# Reading an antibody interface with ThiS, edit by edit

ThiS is a small sulfur carrier protein of thiamine biosynthesis, and the target here came from Ruminobacter. Its site combined strands bearing hydrophobic side chains with loops rich in acidic and polar residues.

Target sequence: MIVFVNDEKVETSASSLEELLSGLQGLPEYYSVAVNDEIVPRGTYASCVLKENDCITVFAFMQGG

The binder was an antibody Fv, made of heavy chain (HC) and light chain (LC) variable domains.

Starting design: VH: QVQLVQSGAEVKKPGASVKVSCKAFGYTLIGYSIHWVRQAPGQGLEWVGWINMARGDTNYAQKFQGRVTMTRDTSISTAYMELSRLRSDDTAVYYCARRLPGMITLAIWGQGTMVTVSS VL: DIQMTQSPSSVSASVGDRVTIACRASESIDFFLNWYQQRPGKAPQLLIYAASNLQSGVPSRFSGSGSGTDFTLTINSLQPEDFATYYCQQYITAPTTFGGGTKLEIK

Co-folded model of the target and the binder:
Amino acid sequence: MIVFVNDEKVETSASSLEELLSGLQGLPEYYSVAVNDEIVPRGTYASCVLKENDCITVFAFMQGG
Amino acid sequence: QVQLVQSGAEVKKPGASVKVSCKAFGYTLIGYSIHWVRQAPGQGLEWVGWINMARGDTNYAQKFQGRVTMTRDTSISTAYMELSRLRSDDTAVYYCARRLPGMITLAIWGQGTMVTVSS
Amino acid sequence: DIQMTQSPSSVSASVGDRVTIACRASESIDFFLNWYQQRPGKAPQLLIYAASNLQSGVPSRFSGSGSGTDFTLTINSLQPEDFATYYCQQYITAPTTFGGGTKLEIK
């Protein structure tokens, strides 16, 4: 499926947010995630089911963008 | 340079509808939501809702359910907000806003569109 | 919905003063709080994100602190261009909500 991670198109076979994130490179040690501009609580990534064209924002404090 | 440019001021009578546009320059809007925030004269900021520019789905504040419709035209990088059954307390400046890449904070704001509802 | 309470609603201060503006959330918002500056007739401009992070291009005399429910914006050595209204905003959950604003007037 196609999703957008920080506005870049990503083709993935992941079905959950946790699977998607585990396959990404360059993630900071501490980060937050929003899906379609809504914060996803930590501990719920595995239960967050990805949908075609989901907009995923991975962000960290004290880091530019 | 990223910019959001909104349509011009509107004067409406109670019971009418208004449609405000928000056009993006300097990049494509795919992968973003456009938020709408309003501000009545001398008052604070009030969130109206958002539209996802890629999917077209929306999230409206409860106060506006049934009266607001947000749409988009991705071919011209433009979002729209239509508010129906206008009343005098809908008089406000309506802003569109979006986040920067890698952030969910509304960092980019349109110039605002004054909507005046008067009899 | 999470309510955001700002205080004071207005403040008068002199150039060079240090000004502190408070924002309190009705429940924990962790650090998901922004501060905006709005000059008369202009759109809001982002000053601080995630409670304490200075947006690019914002002067270092601005700073933010706090987490959970209690937050502050501090302006050190107030300048004439700082005459504006300041808003906090929580963005941890929808609907995103704003404080009522603090109008800063220069004596």
């Amino acid at each position: 499926m196609i999703v957008f991670v920080n506005d870049e198109k990503v083709e993935t076979s992941a079905s959950s947010l946790e699977e998607l994130l585990s396959g990404l490179q360059g993630l900071p040690e501490y980060y937050s995630v929003a899906v379609n501009d809504e914060i996803v609580p930590r501990g719920t990534y595995a239960s967050c089911v990805l949908k075609e064209n989901d907009c995923i924002t991975v962000f960290a404090f004290m880091q530019g963008g | 340079q990223v910019q959001l440019v909104q349509s011009g001021a509107e004067v409406k009578k109670p019971g009418a509808s208004v449609k405000v546009s928000c056009k993006a320059f300097g990049y494509t809007l795919i992968g973003y939501s456009i938020h709408w925030v309003r501000q009545a004269p001398g008052q604070g900021l009030e969130w109206v809702g958002w539209i996802n520019m890629a999917r077209g789905d929306t999230n409206y504040a409860q106060k506006f359910q049934g009266r607001v419709t947000m749409t988009r035209d991705t071919s011209i990088s433009t979002a729209y907000m239509e508010l129906s059954r206008l009343r005098s307390d809908d008089t406000a400046v309506y802003y569109c806003a979006r986040r920067l890449p890698g952030m969910i904070t509304l960092a980019i704001w349109g110039q605002g569109t004054m909507v005046t509802v008067s009899s | 919905d999470i309510q955001m309470t700002q205080s004071p609603s207005s403040v008068s201060a002199s150039v060079g003063d240090r000004v502190t503006i408070a924002c309190r959330a009705s429940e924990s918002i962790d650090f998901f709080l922004n501060w905006y500056q709005q000059r008369p007739g202009k759109a809001p401009q982002l000053l601080i994100y995630a409670a304490s992070n200075l947006q690019s291009g914002v002067p270092s005399r601005f700073s933010g602190s706090g987490s959970g429910t209690d937050f502050t914006l501090t302006i050190n050595s107030l300048q004439p261009e700082d005459f504006a209204t300041y808003y906090c905003q929580q963005y941890i959950t929808a609907p995103t909500t704003f404080g009522g604003g603090t109008k800063l007037e220069i004596k």

Binder residues below carry an HC or LC prefix, and unprefixed residues belong to the target. Numbering is sequential along each chain. Every structure and binding outcome here was computed rather than measured. Each step edited the best design so far, called the reference, and only improvements were carried forward.

## CDR-H1 and CDR-H3

In step 1, the HC S33L variant was predicted to gain affinity for the target. The small CDR-H1 serine had only grazed N36 and D37, whereas leucine rested against both and against C55. It probably filled space that serine left empty, although neighbouring contacts shifted too, and HC R99 lost its salt bridge to D7. This variant became the reference.

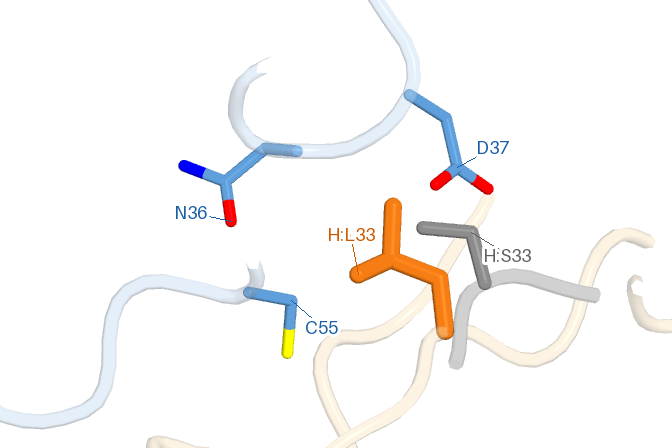
HC S33L beside N36, D37 and C55, with the old side chain in gray, the new one in orange and target residues in blue. In every panel, a dashed line is a polar contact in that particular model; the text follows the consensus of the predictions, so the two can differ.

Step 2 evaluated HC R98Y in CDR-H3, and the result was modelled as a looser binder than the reference. Arginine had formed a salt bridge with D7, while neutral tyrosine found no lasting contact. HC R99 picked up a bridge to D7, but apparently that did not make up for the change.

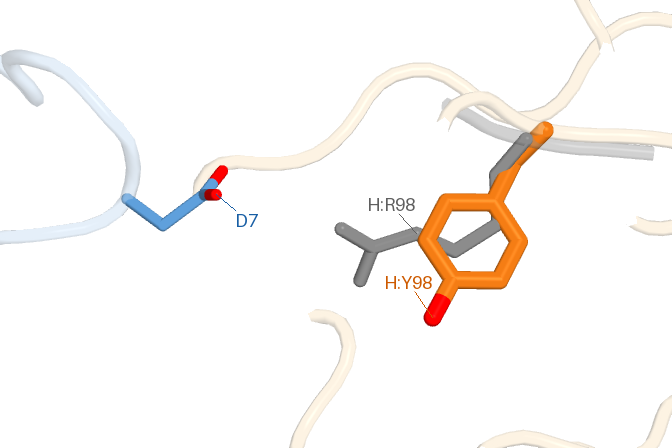
HC R98Y beside target residue D7.

According to the prediction for step 3, HC I104R made the binder far worse at holding the target. This CDR-H3 isoleucine had lain against T57, F59 and F61. With arginine, the complex could not be placed reliably, so there were no new contacts to read. A long, charged side chain was presumably a poor match for such a hydrophobic patch.

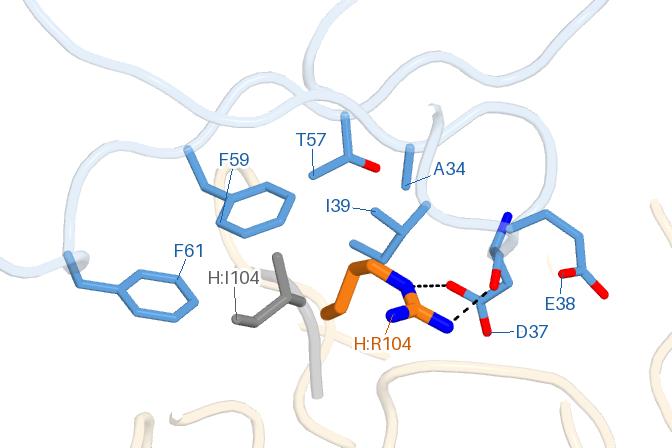
HC I104R with target residues including A34, I39, T57, F59 and F61.

In step 4's HC L29S variant, computed recognition of the target was improved over the reference. Leucine in CDR-H1 had merely brushed D7, but serine hydrogen-bonded to its backbone. HC Y27 also gained a hydrogen bond to D7, and HC R99 regained its salt bridge there. The smaller, polar residue seemed to let the loop settle around this aspartate, and the edit joined HC S33L in the reference.

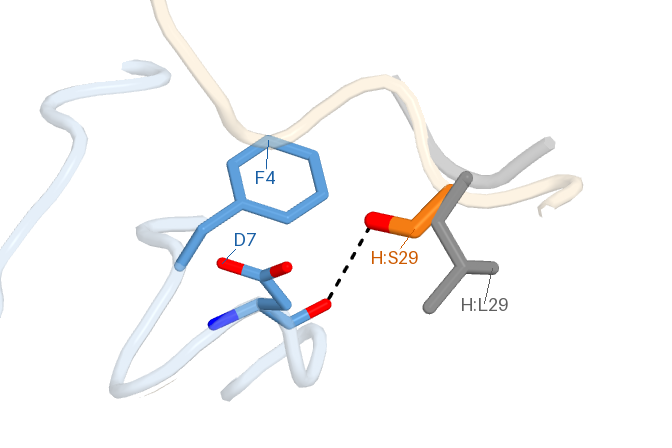
HC L29S near target residues F4 and D7.

## The light chain loops

In step 5, LC N53V rendered the binder neither more nor less potent in predicted binding. The CDR-L2 asparagine had skimmed F61 and M62, and valine skimmed only M62. The position appeared too peripheral for a small hydrophobic group to matter.

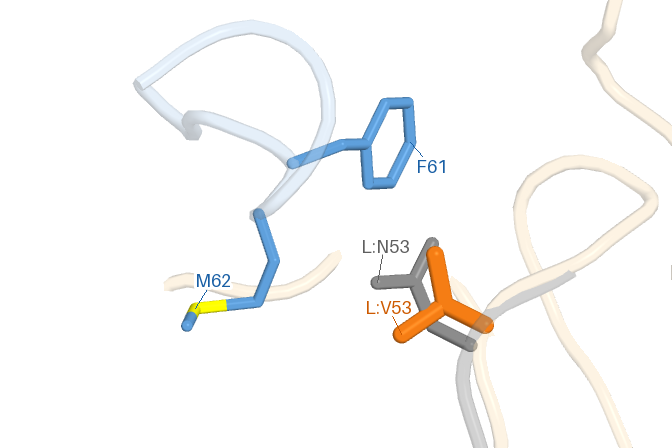
LC N53V near target residues F61 and M62.

Under LC N53D, in step 6, the interface was expected to become neither stronger nor weaker. Aspartate sat more closely against M62 than asparagine had and hydrogen-bonded to its backbone. At the rim of an interface, such a bond may simply replace one with water. LC N53 stayed.

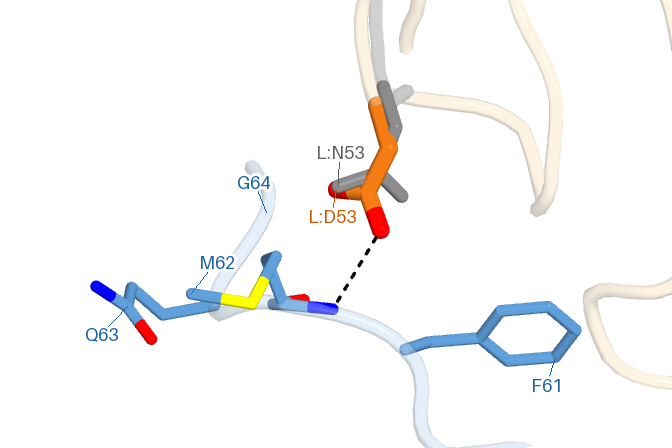
LC N53D beside target residues F61, M62, Q63 and G64.

Step 7's LC I92F variant was predicted to keep the affinity of the reference. Isoleucine in CDR-L3 had leaned on I39, with a hydrogen bond between their backbones, while phenylalanine hardly reached it. New packing between LC A94 and E38 may have offset the loss.

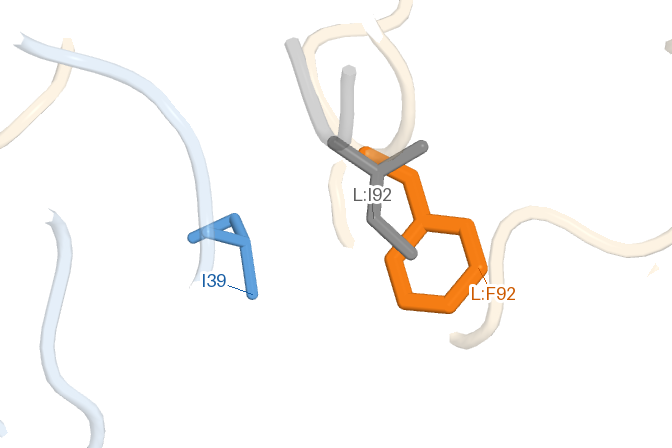
LC I92F beside target residue I39.

Step 8 tested LC F32W in CDR-L1, giving a binder modelled to be as tight as the reference. Tryptophan preserved phenylalanine's packing against I39 and F59 and extended it to S32. Either aromatic side chain seemed sufficient to cover this patch, and phenylalanine remained.

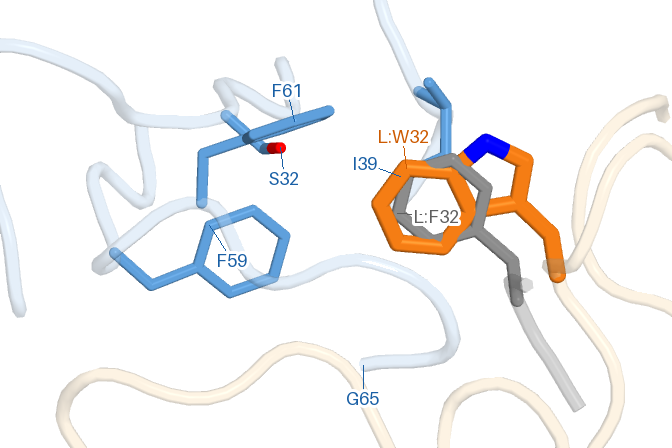
LC F32W with target residues S32, I39, F59, F61 and G65.

## Around the target's polar loops

The prediction for step 9 was that HC G31V made the binder far worse at holding the target. The CDR-H1 glycine had only light contact with F4, D7 and C55, and valine pressed against F4, N53 and C55. However, HC S29 lost its hydrogen bond to the backbone of D7, as did HC N52 to that of N53. The branched side chain probably acted as a wedge, adding contact locally while displacing its neighbours.

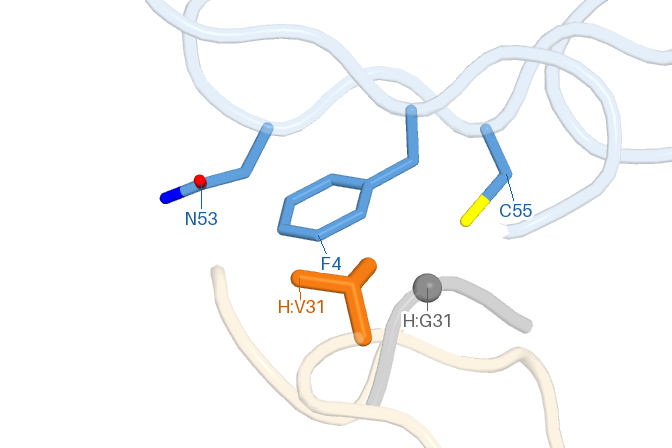
HC G31V beside target residues F4, N53 and C55.

With LC A94H in step 10, predicted recognition was about equal to that of the reference. Alanine in CDR-L3 had scarcely met E38. Histidine lay against it, and the residue formed hydrogen bonds with E38 and the backbone of D37. The contacts alone did not explain why this brought no gain.

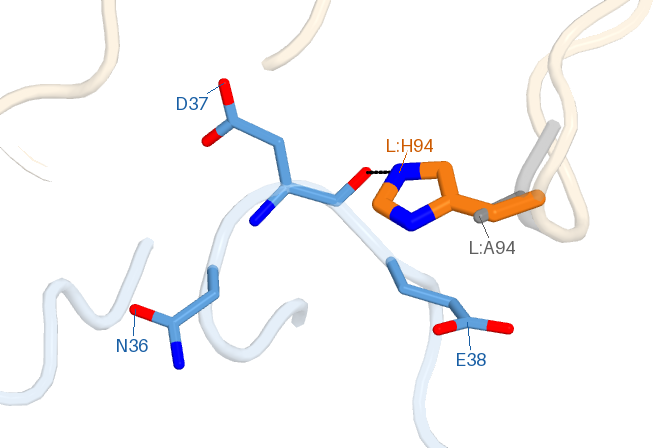
LC A94H near target residues N36, D37 and E38.

In step 11, HC R99Q rendered the binder far less potent in modelled binding. This CDR-H3 arginine had formed salt bridges with D7 and D37 and a hydrogen bond with T57. Glutamine retained only the bond to T57, suggesting that the positive charge between the aspartates was what mattered most.

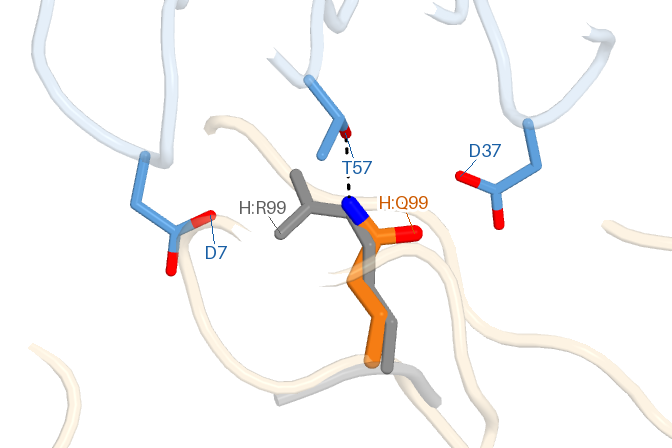
HC R99Q with target residues D7, D37 and T57.

Under HC R55S, in step 12, the interface was predicted to become stronger. The CDR-H2 arginine had formed a salt bridge with D54 and a hydrogen bond to the backbone of E52, whereas serine just grazed E52 and N53. Meanwhile, HC D57 gained a salt bridge to K51, despite also approaching the like-charged D54. Removing a bulky positive group near that lysine may have allowed the new pairing. The edit was carried into the reference.

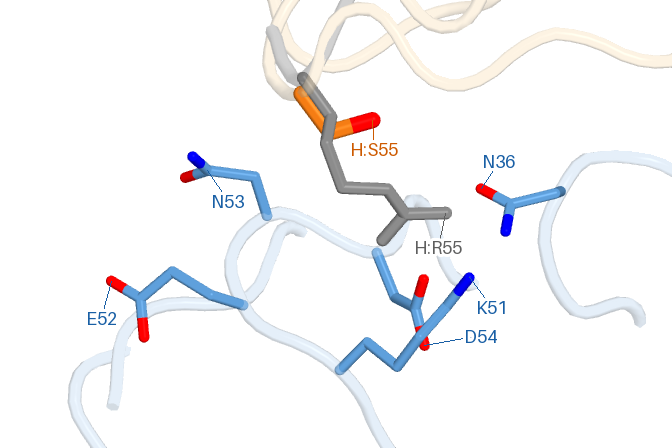
HC R55S beside target residues K51, E52, N53 and D54.

## CDR-H3 and CDR-H2

The HC L100G variant of step 13 was expected to match the affinity of the reference. Neither leucine nor glycine held a steady contact with the target from this CDR-H3 position, which probably explained why the side chain was dispensable.

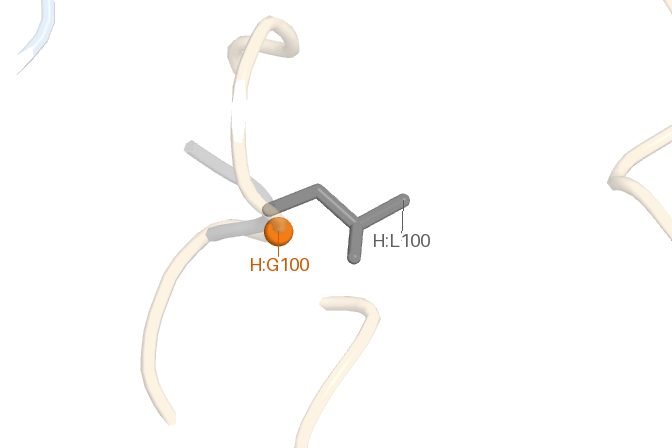
HC L100G, with no target residue close enough to be drawn.

Step 14 evaluated HC N52S, and the computed binding was about as tight as before. The CDR-H2 asparagine had hydrogen-bonded to N36 and the backbone of N53, while serine only brushed N53 and C55. Changes nearby may have compensated, as HC I30 settled against F4 and HC D57 no longer sat close to D54.

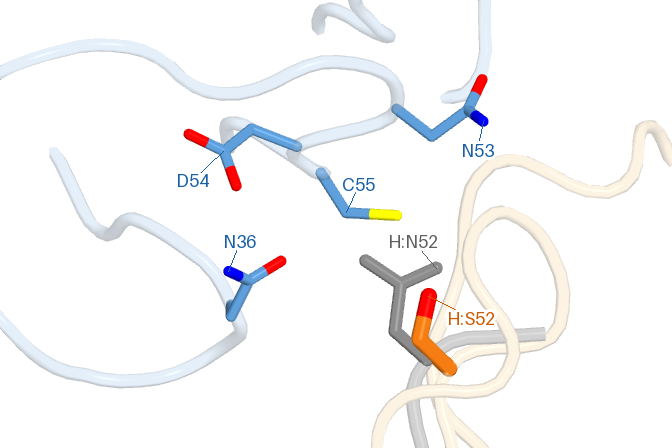
HC N52S near target residues N36, N53, D54 and C55.

According to the prediction for step 15, HC G102T made the binder no better or worse at holding the target. Glycine's backbone hydrogen bond to D7 gave way to threonine's glancing contacts with N6, T57 and F59. Further along CDR-H3, HC I104 traded packing against D37 for I39 and T57, possibly balancing the loss.

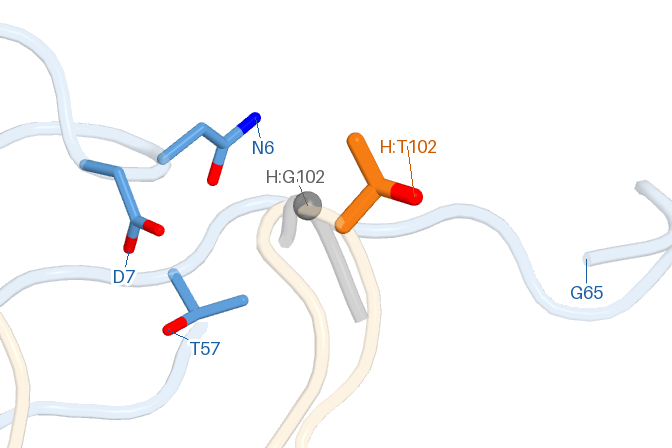
HC G102T with target residues N6, D7, T57 and G65.

## CDR-L3

Step 16 repeated LC A94H, now alongside HC R55S, and predicted recognition again matched the reference. Alanine already rested against E38 here. The edit added hydrogen bonds to E38 and the backbone of D37, but the cost of stripping water from these polar groups may have cancelled their benefit.

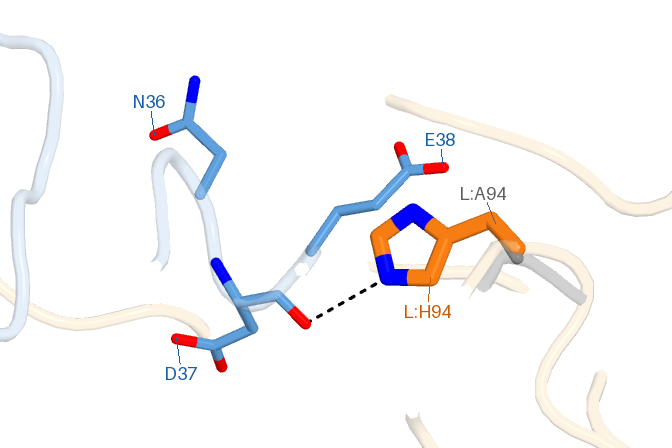
LC A94H beside target residues N36, D37 and E38.

In step 17, LC Y91F left the binder neither more nor less potent in modelled binding. Tyrosine had made faint contact with D37, I39 and F61, and phenylalanine did so with D37 and I39. The hydroxyl group appeared to contribute little, and the reference stood.

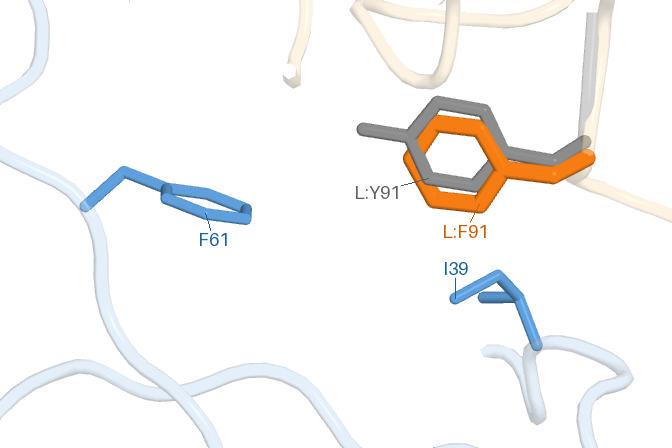
LC Y91F near target residues I39 and F61.

## The whole interface

The best design overall carried HC L29S+S33L+R55S. It was predicted to bind far better than the start, with a confidently modelled interface.

Final design: VH: QVQLVQSGAEVKKPGASVKVSCKAFGYTSIGYLIHWVRQAPGQGLEWVGWINMASGDTNYAQKFQGRVTMTRDTSISTAYMELSRLRSDDTAVYYCARRLPGMITLAIWGQGTMVTVSS VL: DIQMTQSPSSVSASVGDRVTIACRASESIDFFLNWYQQRPGKAPQLLIYAASNLQSGVPSRFSGSGSGTDFTLTINSLQPEDFATYYCQQYITAPTTFGGGTKLEIK

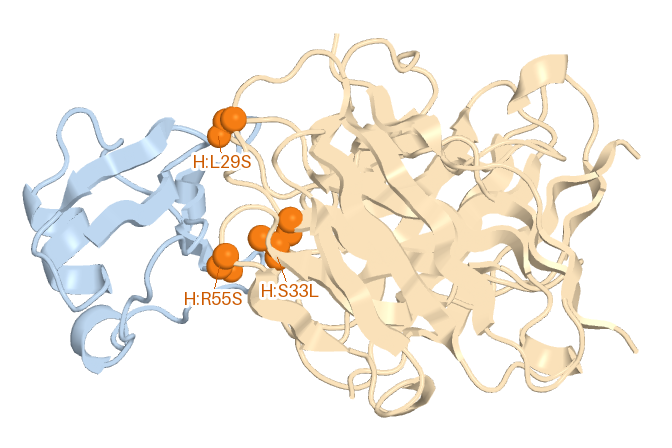
The whole final complex, with the target in pale blue, the binder in pale orange and side chains that differ from the start as orange spheres.

The predictions favored a binder that met the acidic loops of ThiS with well-placed positive charge. HC R99 bridged D7 and D37, and replacing either it or HC R98 with a neutral residue was costly. Arginine was not favored everywhere, though: near K51, a small serine did better at HC position 55.

Over A34, I39, F59 and F61, the favored surface was hydrophobic, supplied by HC I104 and the aromatic LC F31 and LC F32, with tryptophan tolerated at the last of these. In CDR-H1, size appeared to matter position by position. HC L33 filled space against N36, D37 and C55, the small, polar HC S29 reached the backbone of D7, and HC G31 left room for its neighbours.

The changes to avoid most, by these predictions, were arginine at HC position 104, branched bulk at HC position 31 and loss of charge at HC position 99. Extra hydrogen bonds from LC positions 53 and 94 were tolerated, but brought no predicted gain in affinity.